The site on this Aeromonas DUF3283 family protein poses a mixed chemical problem: aromatic rings and small aliphatic groups lie among long, charged side chains on a mostly helical surface. A binder has to cover the nonpolar parts while leaving the charges either solvated or paired. Every structure and every effect on binding described here comes from computational prediction, not measurement.

Target sequence: MSFNLCSLPKEQQERVEVEKAAAYAVWKERTPEIKVPAESEAGNYKGDMQAYFLQQVERYRKVK

Starting minibinder, 90 residues: SKEIRKLIEKVFKYLAQLPSTGASIAASQGFLKLMSKFLSGGIEAIDPEDLEDLLDAVDEVEKDGEAAEIAKKLKKILKKLIRKIREAKS

Structure prediction before any mutation:
């Protein structure tokens, strides 16, 4: 997704925040000193945002 | 190197704390790009030019003021990380 100088709509800002949380959760899952399942944070989200979080967790687990 | 790994961990920790709103959106996108490369290929996949772009984005967050304290810490860490990675690759 390409971004301009303008601010994102609030819904898109929330999705970026959820995607960040998912990517960070996968990083923590792989970090030996932490090693917590990434989906353990799913309870922080409801409805569409929870589904999006889990979708992004799977995406970042498969990054090549 | 242990030092580079620790610096990367601090960058991820502080970037995860930035809100994904206003001036911080470019920094959040830089975080996602950096994380994607790190998860795929570790420290060696990190491109110092991506870190320079991230530093520019974090500088804008500092100028905005809302998250200036985190942005200041991030800038110091990013400058050190960029130097260390370039030294390691030279």
């Amino acid at each position: 997704m390409s971004f301009n100088l303008c601010s994102l709509p609030k819904e898109q800002q929330e999705r970026v925040e959820v995607e960040k949380a998912a990517a960070y959760a996968v990083w923590k899952e792989r970090t030996p000193e932490i090693k917590v399942p990434a989906e353990s944070e799913a309870g922080n989200y409801k409805g569409d945002m929870q589904a999006y979080f889990l979708q992004q967790v799977e995406r970042y687990r498969k990054v090549k | 190197s242990k030092e580079i790994r620790k610096l990367i961990e601090k960058v991820f920790k502080y970037l995860a704390q930035l809100p994904s709103t206003g001036a911080s959106i470019a920094a959040s996108q830089g975080f996602l790009k950096l994380m994607s490369k790190f998860l795929s290929g570790g420290i060696e996949a990190i491109d110092p030019e991506d870190l320079e772009d991230l530093l520019d984005a974090v500088d804008e967050v500092e100028k905005d003021g809302e998250a200036a304290e985190i942005a200041k810490k991030l800038k110091k860490i990013l400058k050190k990380l960029i130097r260390k990675i370039r030294e390691a690759k030279s």

At the start, binder helices 1 and 2 meet target Lys20, Tyr24 and Trp27, and the loop between them lies over target Gln13, Val16 and Glu17. The far end of helix 2 reaches target Val26, Arg30, Tyr60, Val63 and Lys64. Substitutions always refer to the binder, and each trial is built on and compared with the template, the best design so far.

## Trial 1: F38Y/S40A

The F38Y/S40A variant shows better predicted binding and becomes the template. On binder helix 2, Tyr38 rests against target Trp27 as phenylalanine did, and Ala40 keeps serine's contacts with target Val63 and Lys64. Alanine generally suits a helix better, but the unchanged contacts do not explain the gain or assign it to either substitution.

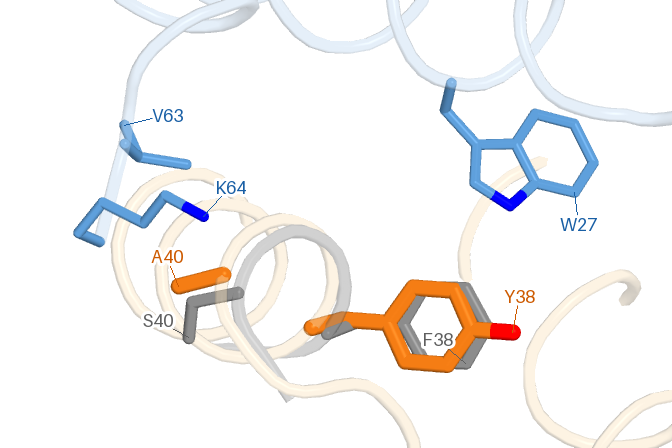
F38Y/S40A beside target Trp27, Val63 and Lys64, with old side chains in gray, new ones in orange and target residues in blue. Throughout, dashed lines are the polar contacts of just the one model drawn; the text goes by what most predictions agree on, which may be fewer bonds.

## Trial 2: R5V/E9W

For this binder, R5V/E9W is predicted to hinder binding. On helix 1, position 5 trades a salt bridge with target Glu33 for contact with target Lys64. Binder Glu9 lay against target Trp27, whereas tryptophan also reaches Ala23, Val26, Tyr60 and Val63. The pose shifts, and the binder loop loses a backbone hydrogen bond to target Lys20 and contact with Val16. Accommodating the new side chains may cost more than their contacts return.

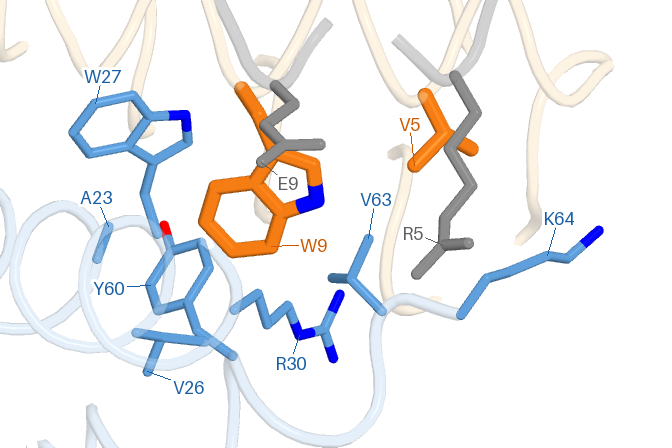
R5V/E9W with the old binder overlaid on the new pose, beside target Ala23, Val26, Trp27, Arg30, Tyr60, Val63 and Lys64.

## Trial 3: E69K/K79R

In silico, E69K/K79R should not alter affinity for the target. One substitution reverses a charge and the other preserves it, but both sit on binder helix 4 and make no lasting contact with the target before or after. The template stays.

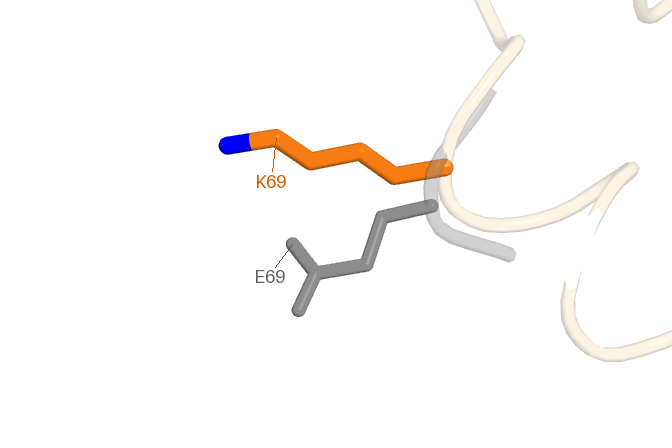
E69K, with no target residue near enough to draw.

## Trial 4: S36A

The S36A variant shows essentially unchanged predicted binding. On binder helix 2, serine and alanine both only graze target Tyr60 and Val63, so the hydroxyl appears dispensable. The salt bridge from binder Arg5 to target Glu33 also disappears, at no evident cost.

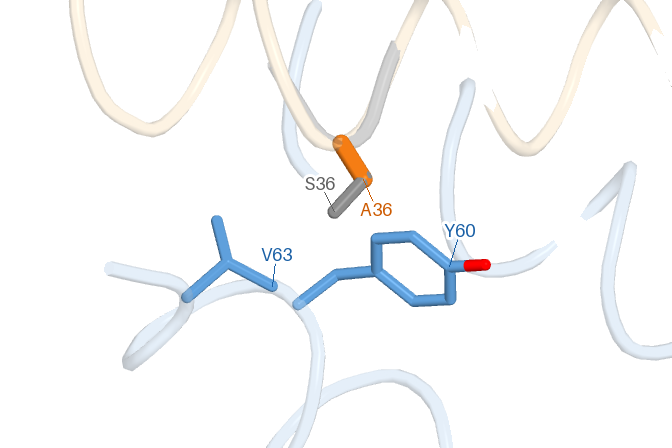
S36A beside target Tyr60 and Val63.

## Trial 5: S20L/L32M

For this binder, S20L/L32M is modelled as binding-neutral. In the binder loop, Leu20 keeps contact with target Val16 and Glu17 and adds Gln13, but gives up serine's side-chain and backbone hydrogen bonds to Glu17. On helix 2, Met32 covers target Glu19 and Lys20 as leucine did, while binder Ser28 loses its hydrogen bond to that lysine. Added nonpolar contact may offset the polar losses.

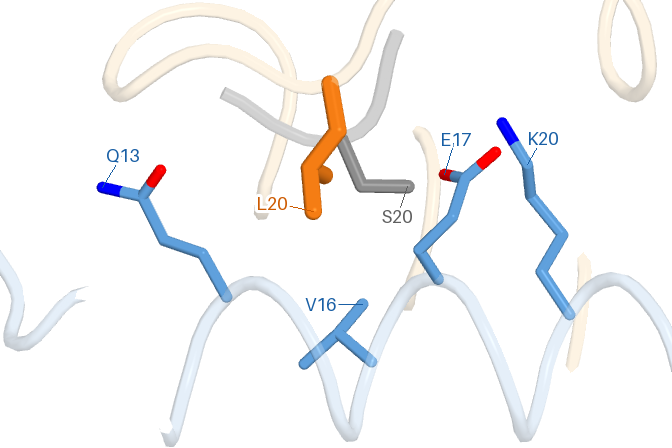
S20L beside target Gln13, Val16, Glu17 and Lys20.

## Trial 6: K13R/F31V

In silico, K13R/F31V should sharply lower affinity for the target. In the template, Lys13 on helix 1 only brushes target Tyr24, while Phe31 on helix 2 lies against target Lys20 and Tyr24. The variant cannot be placed reliably, so its contacts are unknown. Replacing a broad ring with a short, branched side chain is a plausible cause, but it is not separated from K13R.

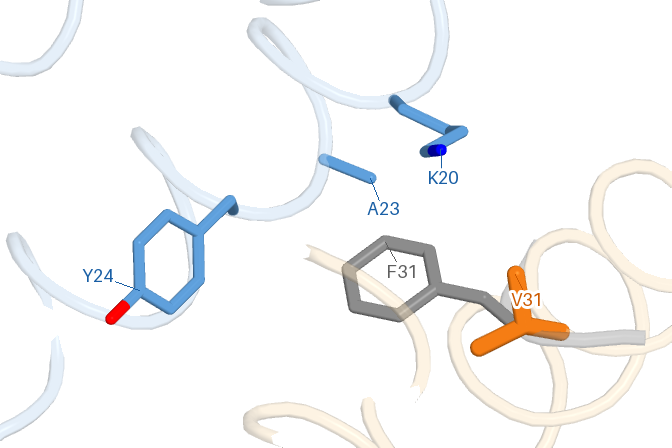
F31V beside target Lys20, Ala23 and Tyr24.

## Trial 7: L39F

The L39F variant shows much poorer predicted binding. Binder Leu39, on helix 2, nestles among target Val26, Trp27, Arg30 and Tyr60, with its backbone hydrogen-bonded to Arg30. Phenylalanine keeps those neighbours and adds target Val63, but loses the hydrogen bond. Binder Met35 also parts from target Tyr24, and binder Ala40 from target Val63. The ring is probably too bulky to let the helix seat closely.

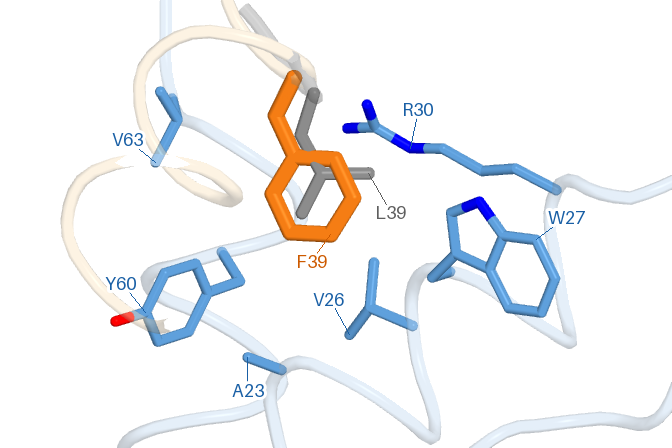
L39F among target Ala23, Val26, Trp27, Arg30, Tyr60 and Val63.

## Trial 8: A16W/F31A

For this binder, A16W/F31A is predicted to be binding-neutral. Binder Ala31 no longer reaches target Lys20 or Tyr24. On helix 1, where Ala16 met only the tyrosine, Trp16 covers both and hydrogen-bonds to the lysine's backbone. Binder Phe12 loses target Trp27, and binder Leu15 its hydrogen bond to target Lys20. The indole may stand in for the missing phenyl ring from the neighbouring helix.

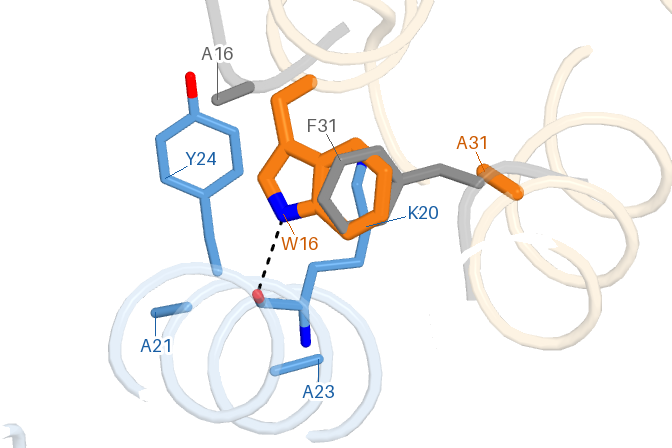
A16W/F31A beside target Lys20, Ala21, Ala23 and Tyr24.

## Trial 9: L18W/M35L

In silico, L18W/M35L should leave affinity about where it is. Binder loop residue 18 bonds to target Lys20 through its backbone, as either leucine or tryptophan. On helix 2, Leu35 keeps methionine's contacts with target Ala23 and Trp27, but both it and binder Phe31 lose target Tyr24. A branched aliphatic side chain seems acceptable at 35.

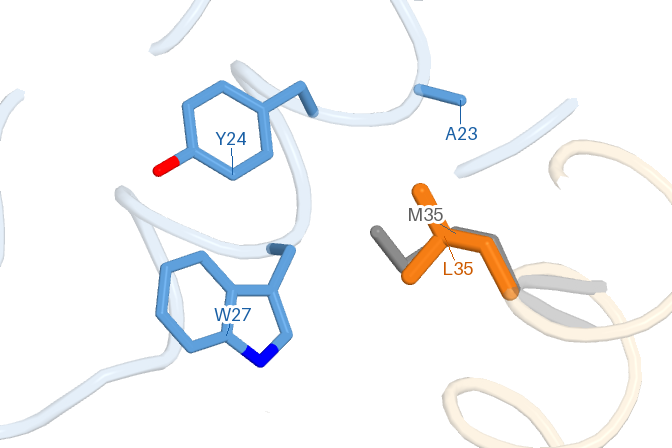
M35L beside target Ala23, Tyr24 and Trp27.

## Trial 10: S36E

The S36E variant shows no clear change in computed binding. Where serine was marginal, binder Glu36 forms a salt bridge with target Arg59 and leans on Val63. Meanwhile, binder Arg5 loses its pairing with target Glu33. The changes may cancel, or such ion pairs may be worth little in competition with water.

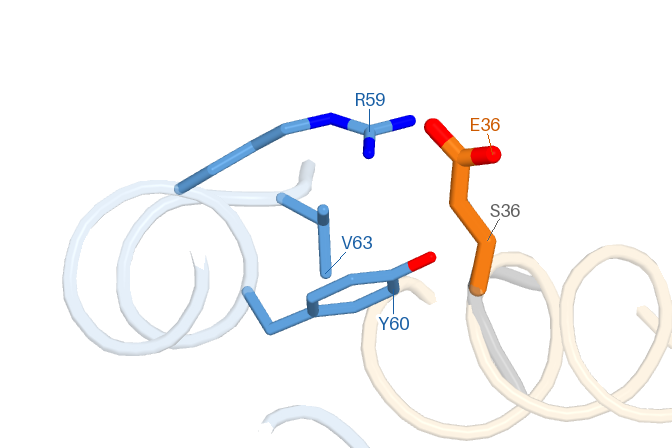
S36E beside target Arg59, Tyr60 and Val63.

## Trial 11: K6I

For this binder, K6I is expected to be binding-neutral. Neither lysine nor isoleucine at this helix 1 position engages the target consistently, which probably explains the tolerance. Binder Ser28 gains contact with target Lys20 without apparent benefit.

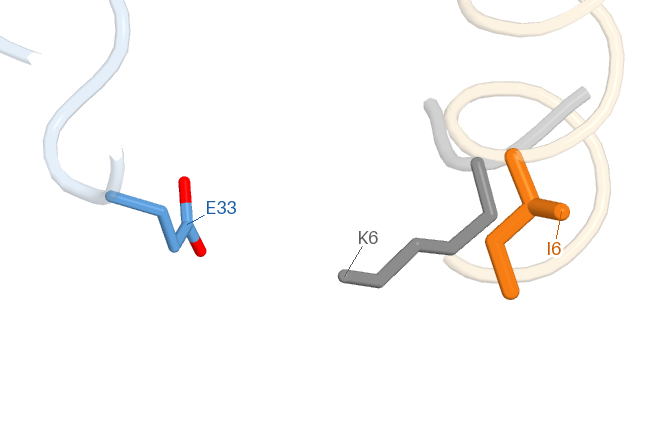
K6I with target Glu33.

## Trial 12: R5N/F31M

In silico, R5N/F31M should lower affinity for the target. The short, neutral Asn5 of the binder loses arginine's salt bridge to target Glu33. Binder Met31 still meets target Lys20 and Tyr24, though a flexible chain may cover them less well than a flat ring. The harmless loss of that bridge in trials 4 and 10 casts suspicion on F31M, but neither substitution is tested alone.

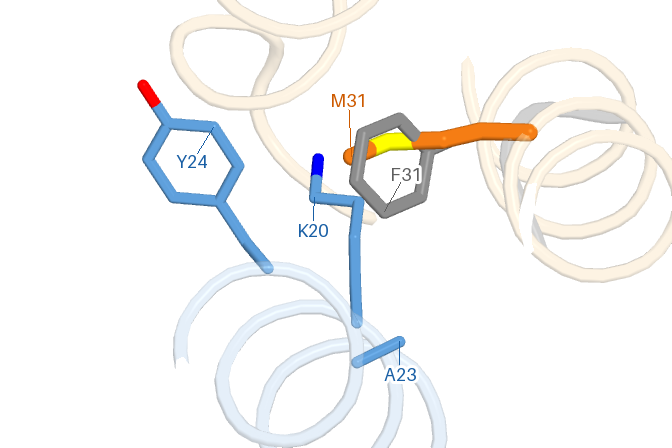
F31M beside target Lys20, Ala23 and Tyr24.

## Trial 13: I25M/M35I

The I25M/M35I variant shows better predicted binding, and both substitutions join F38Y/S40A in the template. On binder helix 2, position 25 moves from target Leu8 and Val16 to Gln13 and Val16. Binder Ile35 retains target Ala23 and Trp27 but releases Tyr24, and binder Ser28 gains contact with target Lys20. Exchanging flexible and branched side chains may improve the fit of the helix, though their separate contributions are unknown.

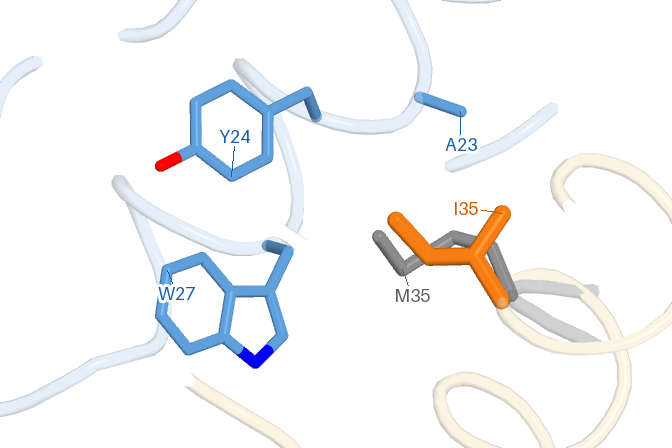
M35I beside target Ala23, Tyr24 and Trp27.

## Trial 14: Y38M

For this binder, Y38M hinders modelled binding. Binder Tyr38 lies against target Trp27, whereas methionine hardly reaches it. Elsewhere, binder Ile35 gains target Tyr24 and binder Arg5 loses its bridge to target Glu33. Since phenylalanine and tyrosine both maintain the tryptophan contact, an aromatic ring seems the useful feature at 38.

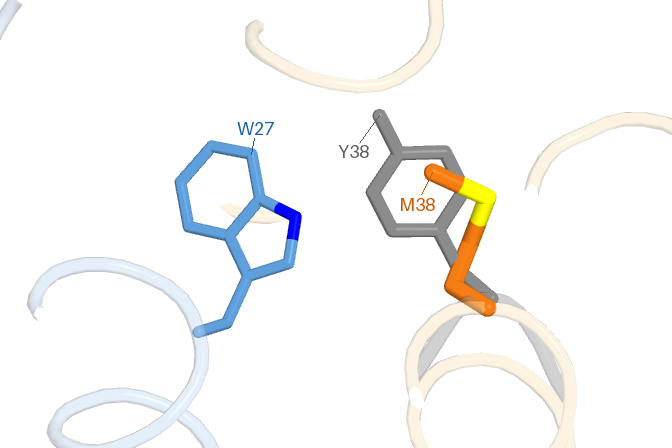
Y38M beside target Trp27.

## Trial 15: T21S

In silico, T21S should not alter affinity for the target. Serine in the binder loop touches target Gln13 just as threonine does, suggesting that the extra methyl group contributes little.

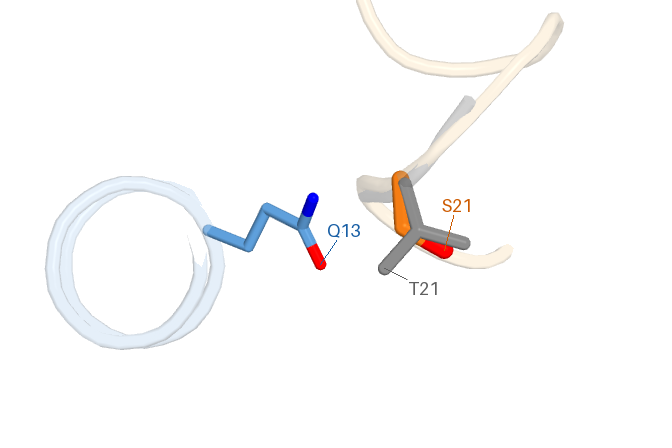
T21S beside target Gln13.

## Trial 16: S36T/L39Y

The S36T/L39Y variant shows far poorer predicted binding. Binder Thr36 remains at the fringe of target Tyr60 and Val63. Binder Tyr39 keeps leucine's neighbours, adds target Val63 and hydrogen-bonds to the backbone of target Ala23 and Trp27, yet loses its own backbone bond to Arg30. Binder Arg5, Tyr38 and Ala40 lose target Glu33, Trp27 and Val63, respectively. The resemblance to L39F suggests crowding at 39 that new hydrogen bonds cannot repay, although S36T may contribute.

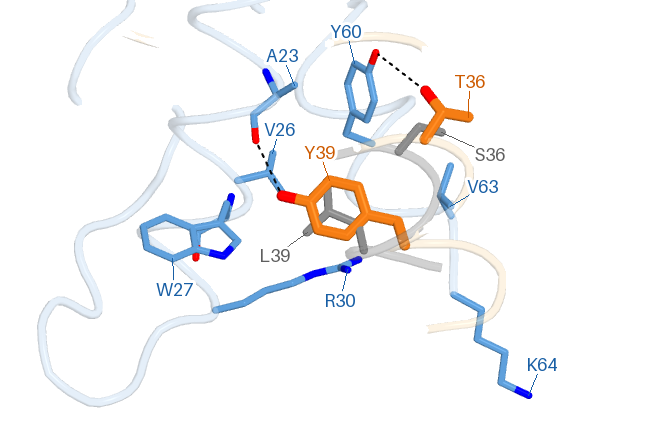
S36T/L39Y among target Ala23, Val26, Trp27, Arg30, Tyr60, Val63 and Lys64.

## Trial 17: R5K/L18F

For this binder, R5K/L18F is computed to be binding-neutral. Binder Lys5 keeps the positive charge but not the salt bridge to target Glu33. Binder Phe18 preserves the backbone hydrogen bond to target Lys20, as tryptophan did, so the main chain appears to matter more than the choice of large hydrophobic side chain.

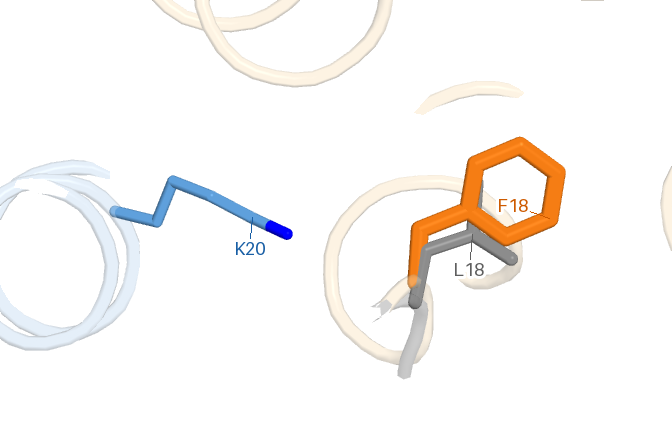
L18F beside target Lys20.

## Trial 18: L15Q/Q29L

In silico, L15Q/Q29L should weaken affinity for the target. On binder helix 1, Gln15 keeps leucine's backbone hydrogen bond to target Lys20. On helix 2, Leu29 settles against target Val16, which glutamine only skimmed. These contacts do not explain the decline. A polar residue at 15 might disturb the binder's own packing, but that is untested.

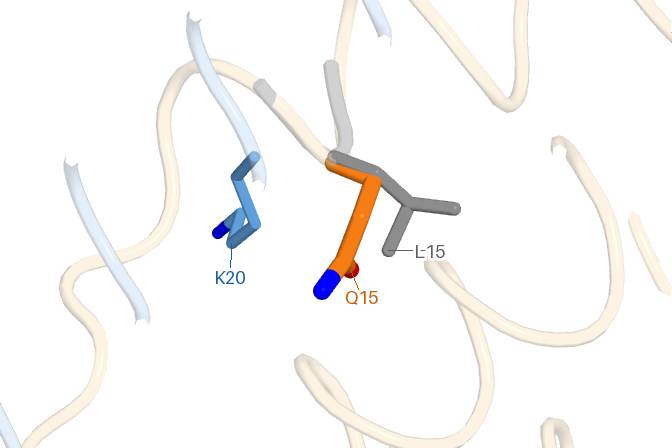
L15Q beside target Lys20.

## Trial 19: S20V

The S20V variant shows better predicted binding and becomes the template. Binder Val20 gives up serine's side-chain hydrogen bond to target Glu17 but keeps the backbone one, and extends its contacts from target Val16 and Glu17 to Gln13 and Lys20. Binder Thr21 loses target Gln13, and binder Ser28 no longer touches or bonds to target Lys20. Valine probably adds nonpolar coverage while staying compact enough to preserve the backbone bond, which the leucine variant in trial 5 lacks.

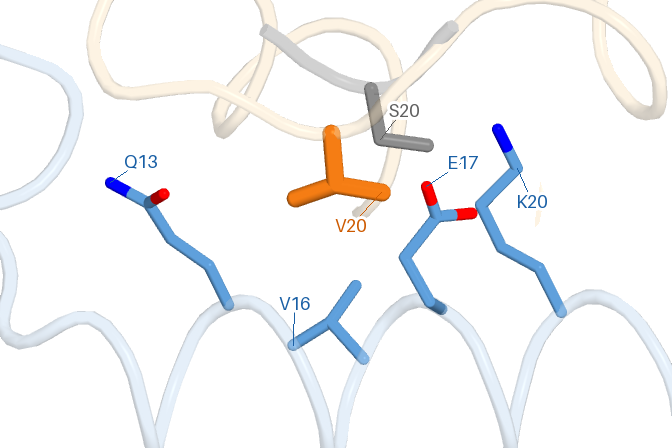
S20V beside target Gln13, Val16, Glu17 and Lys20.

## The resulting design

The best design overall carries S20V/I25M/M35I/F38Y/S40A. It is predicted to bind far better than the start, and its interface is modelled with confidence.

Final sequence: SKEIRKLIEKVFKYLAQLPVTGASMAASQGFLKLISKYLAGGIEAIDPEDLEDLLDAVDEVEKDGEAAEIAKKLKKILKKLIRKIREAKS

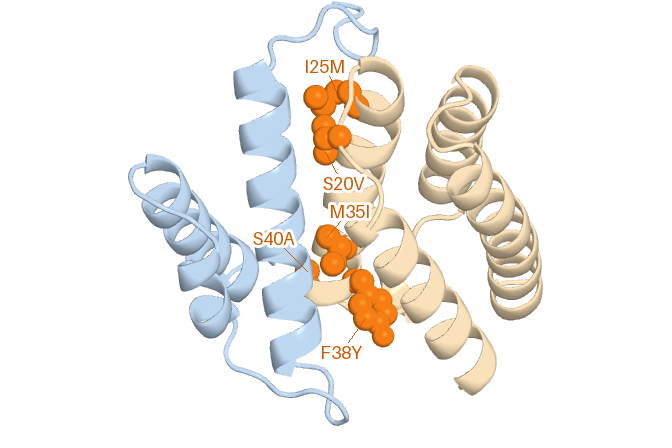
The whole final complex, with the target in pale blue, the binder in pale orange and side chains that differ from the start as orange spheres.

## What this target wants

The predictions favor a nonpolar face on binder helix 2, with each side chain sized to its place. Leucine suits position 39, among target Val26, Trp27, Arg30 and Tyr60. An aromatic ring suits 38, against target Trp27, and a medium aliphatic residue suits 35, over target Ala23 and Trp27. Target Lys20 and Tyr24 appear to want aromatic cover, supplied by binder Phe31 or perhaps by tryptophan at 16. Binder Met25 and Ala40 complete this face, though each arrives with a second substitution, and Glu9, Phe12 and Ala16 support it from helix 1.

They also favor a compact hydrophobic residue at binder loop position 20, and intact hydrogen bonds from the binder backbone: 15 and 18 to target Lys20, 20 to target Glu17, and 39 to target Arg30. Peripheral salt bridges and the changes tried away from the interface offer little predicted gain. The clearest things to avoid are an aromatic ring at binder position 39 and loss of the ring at 38. On the weaker evidence of paired substitutions, the predictions also discourage removing the ring at 31 without a replacement, adding bulk at 9 and making 15 polar.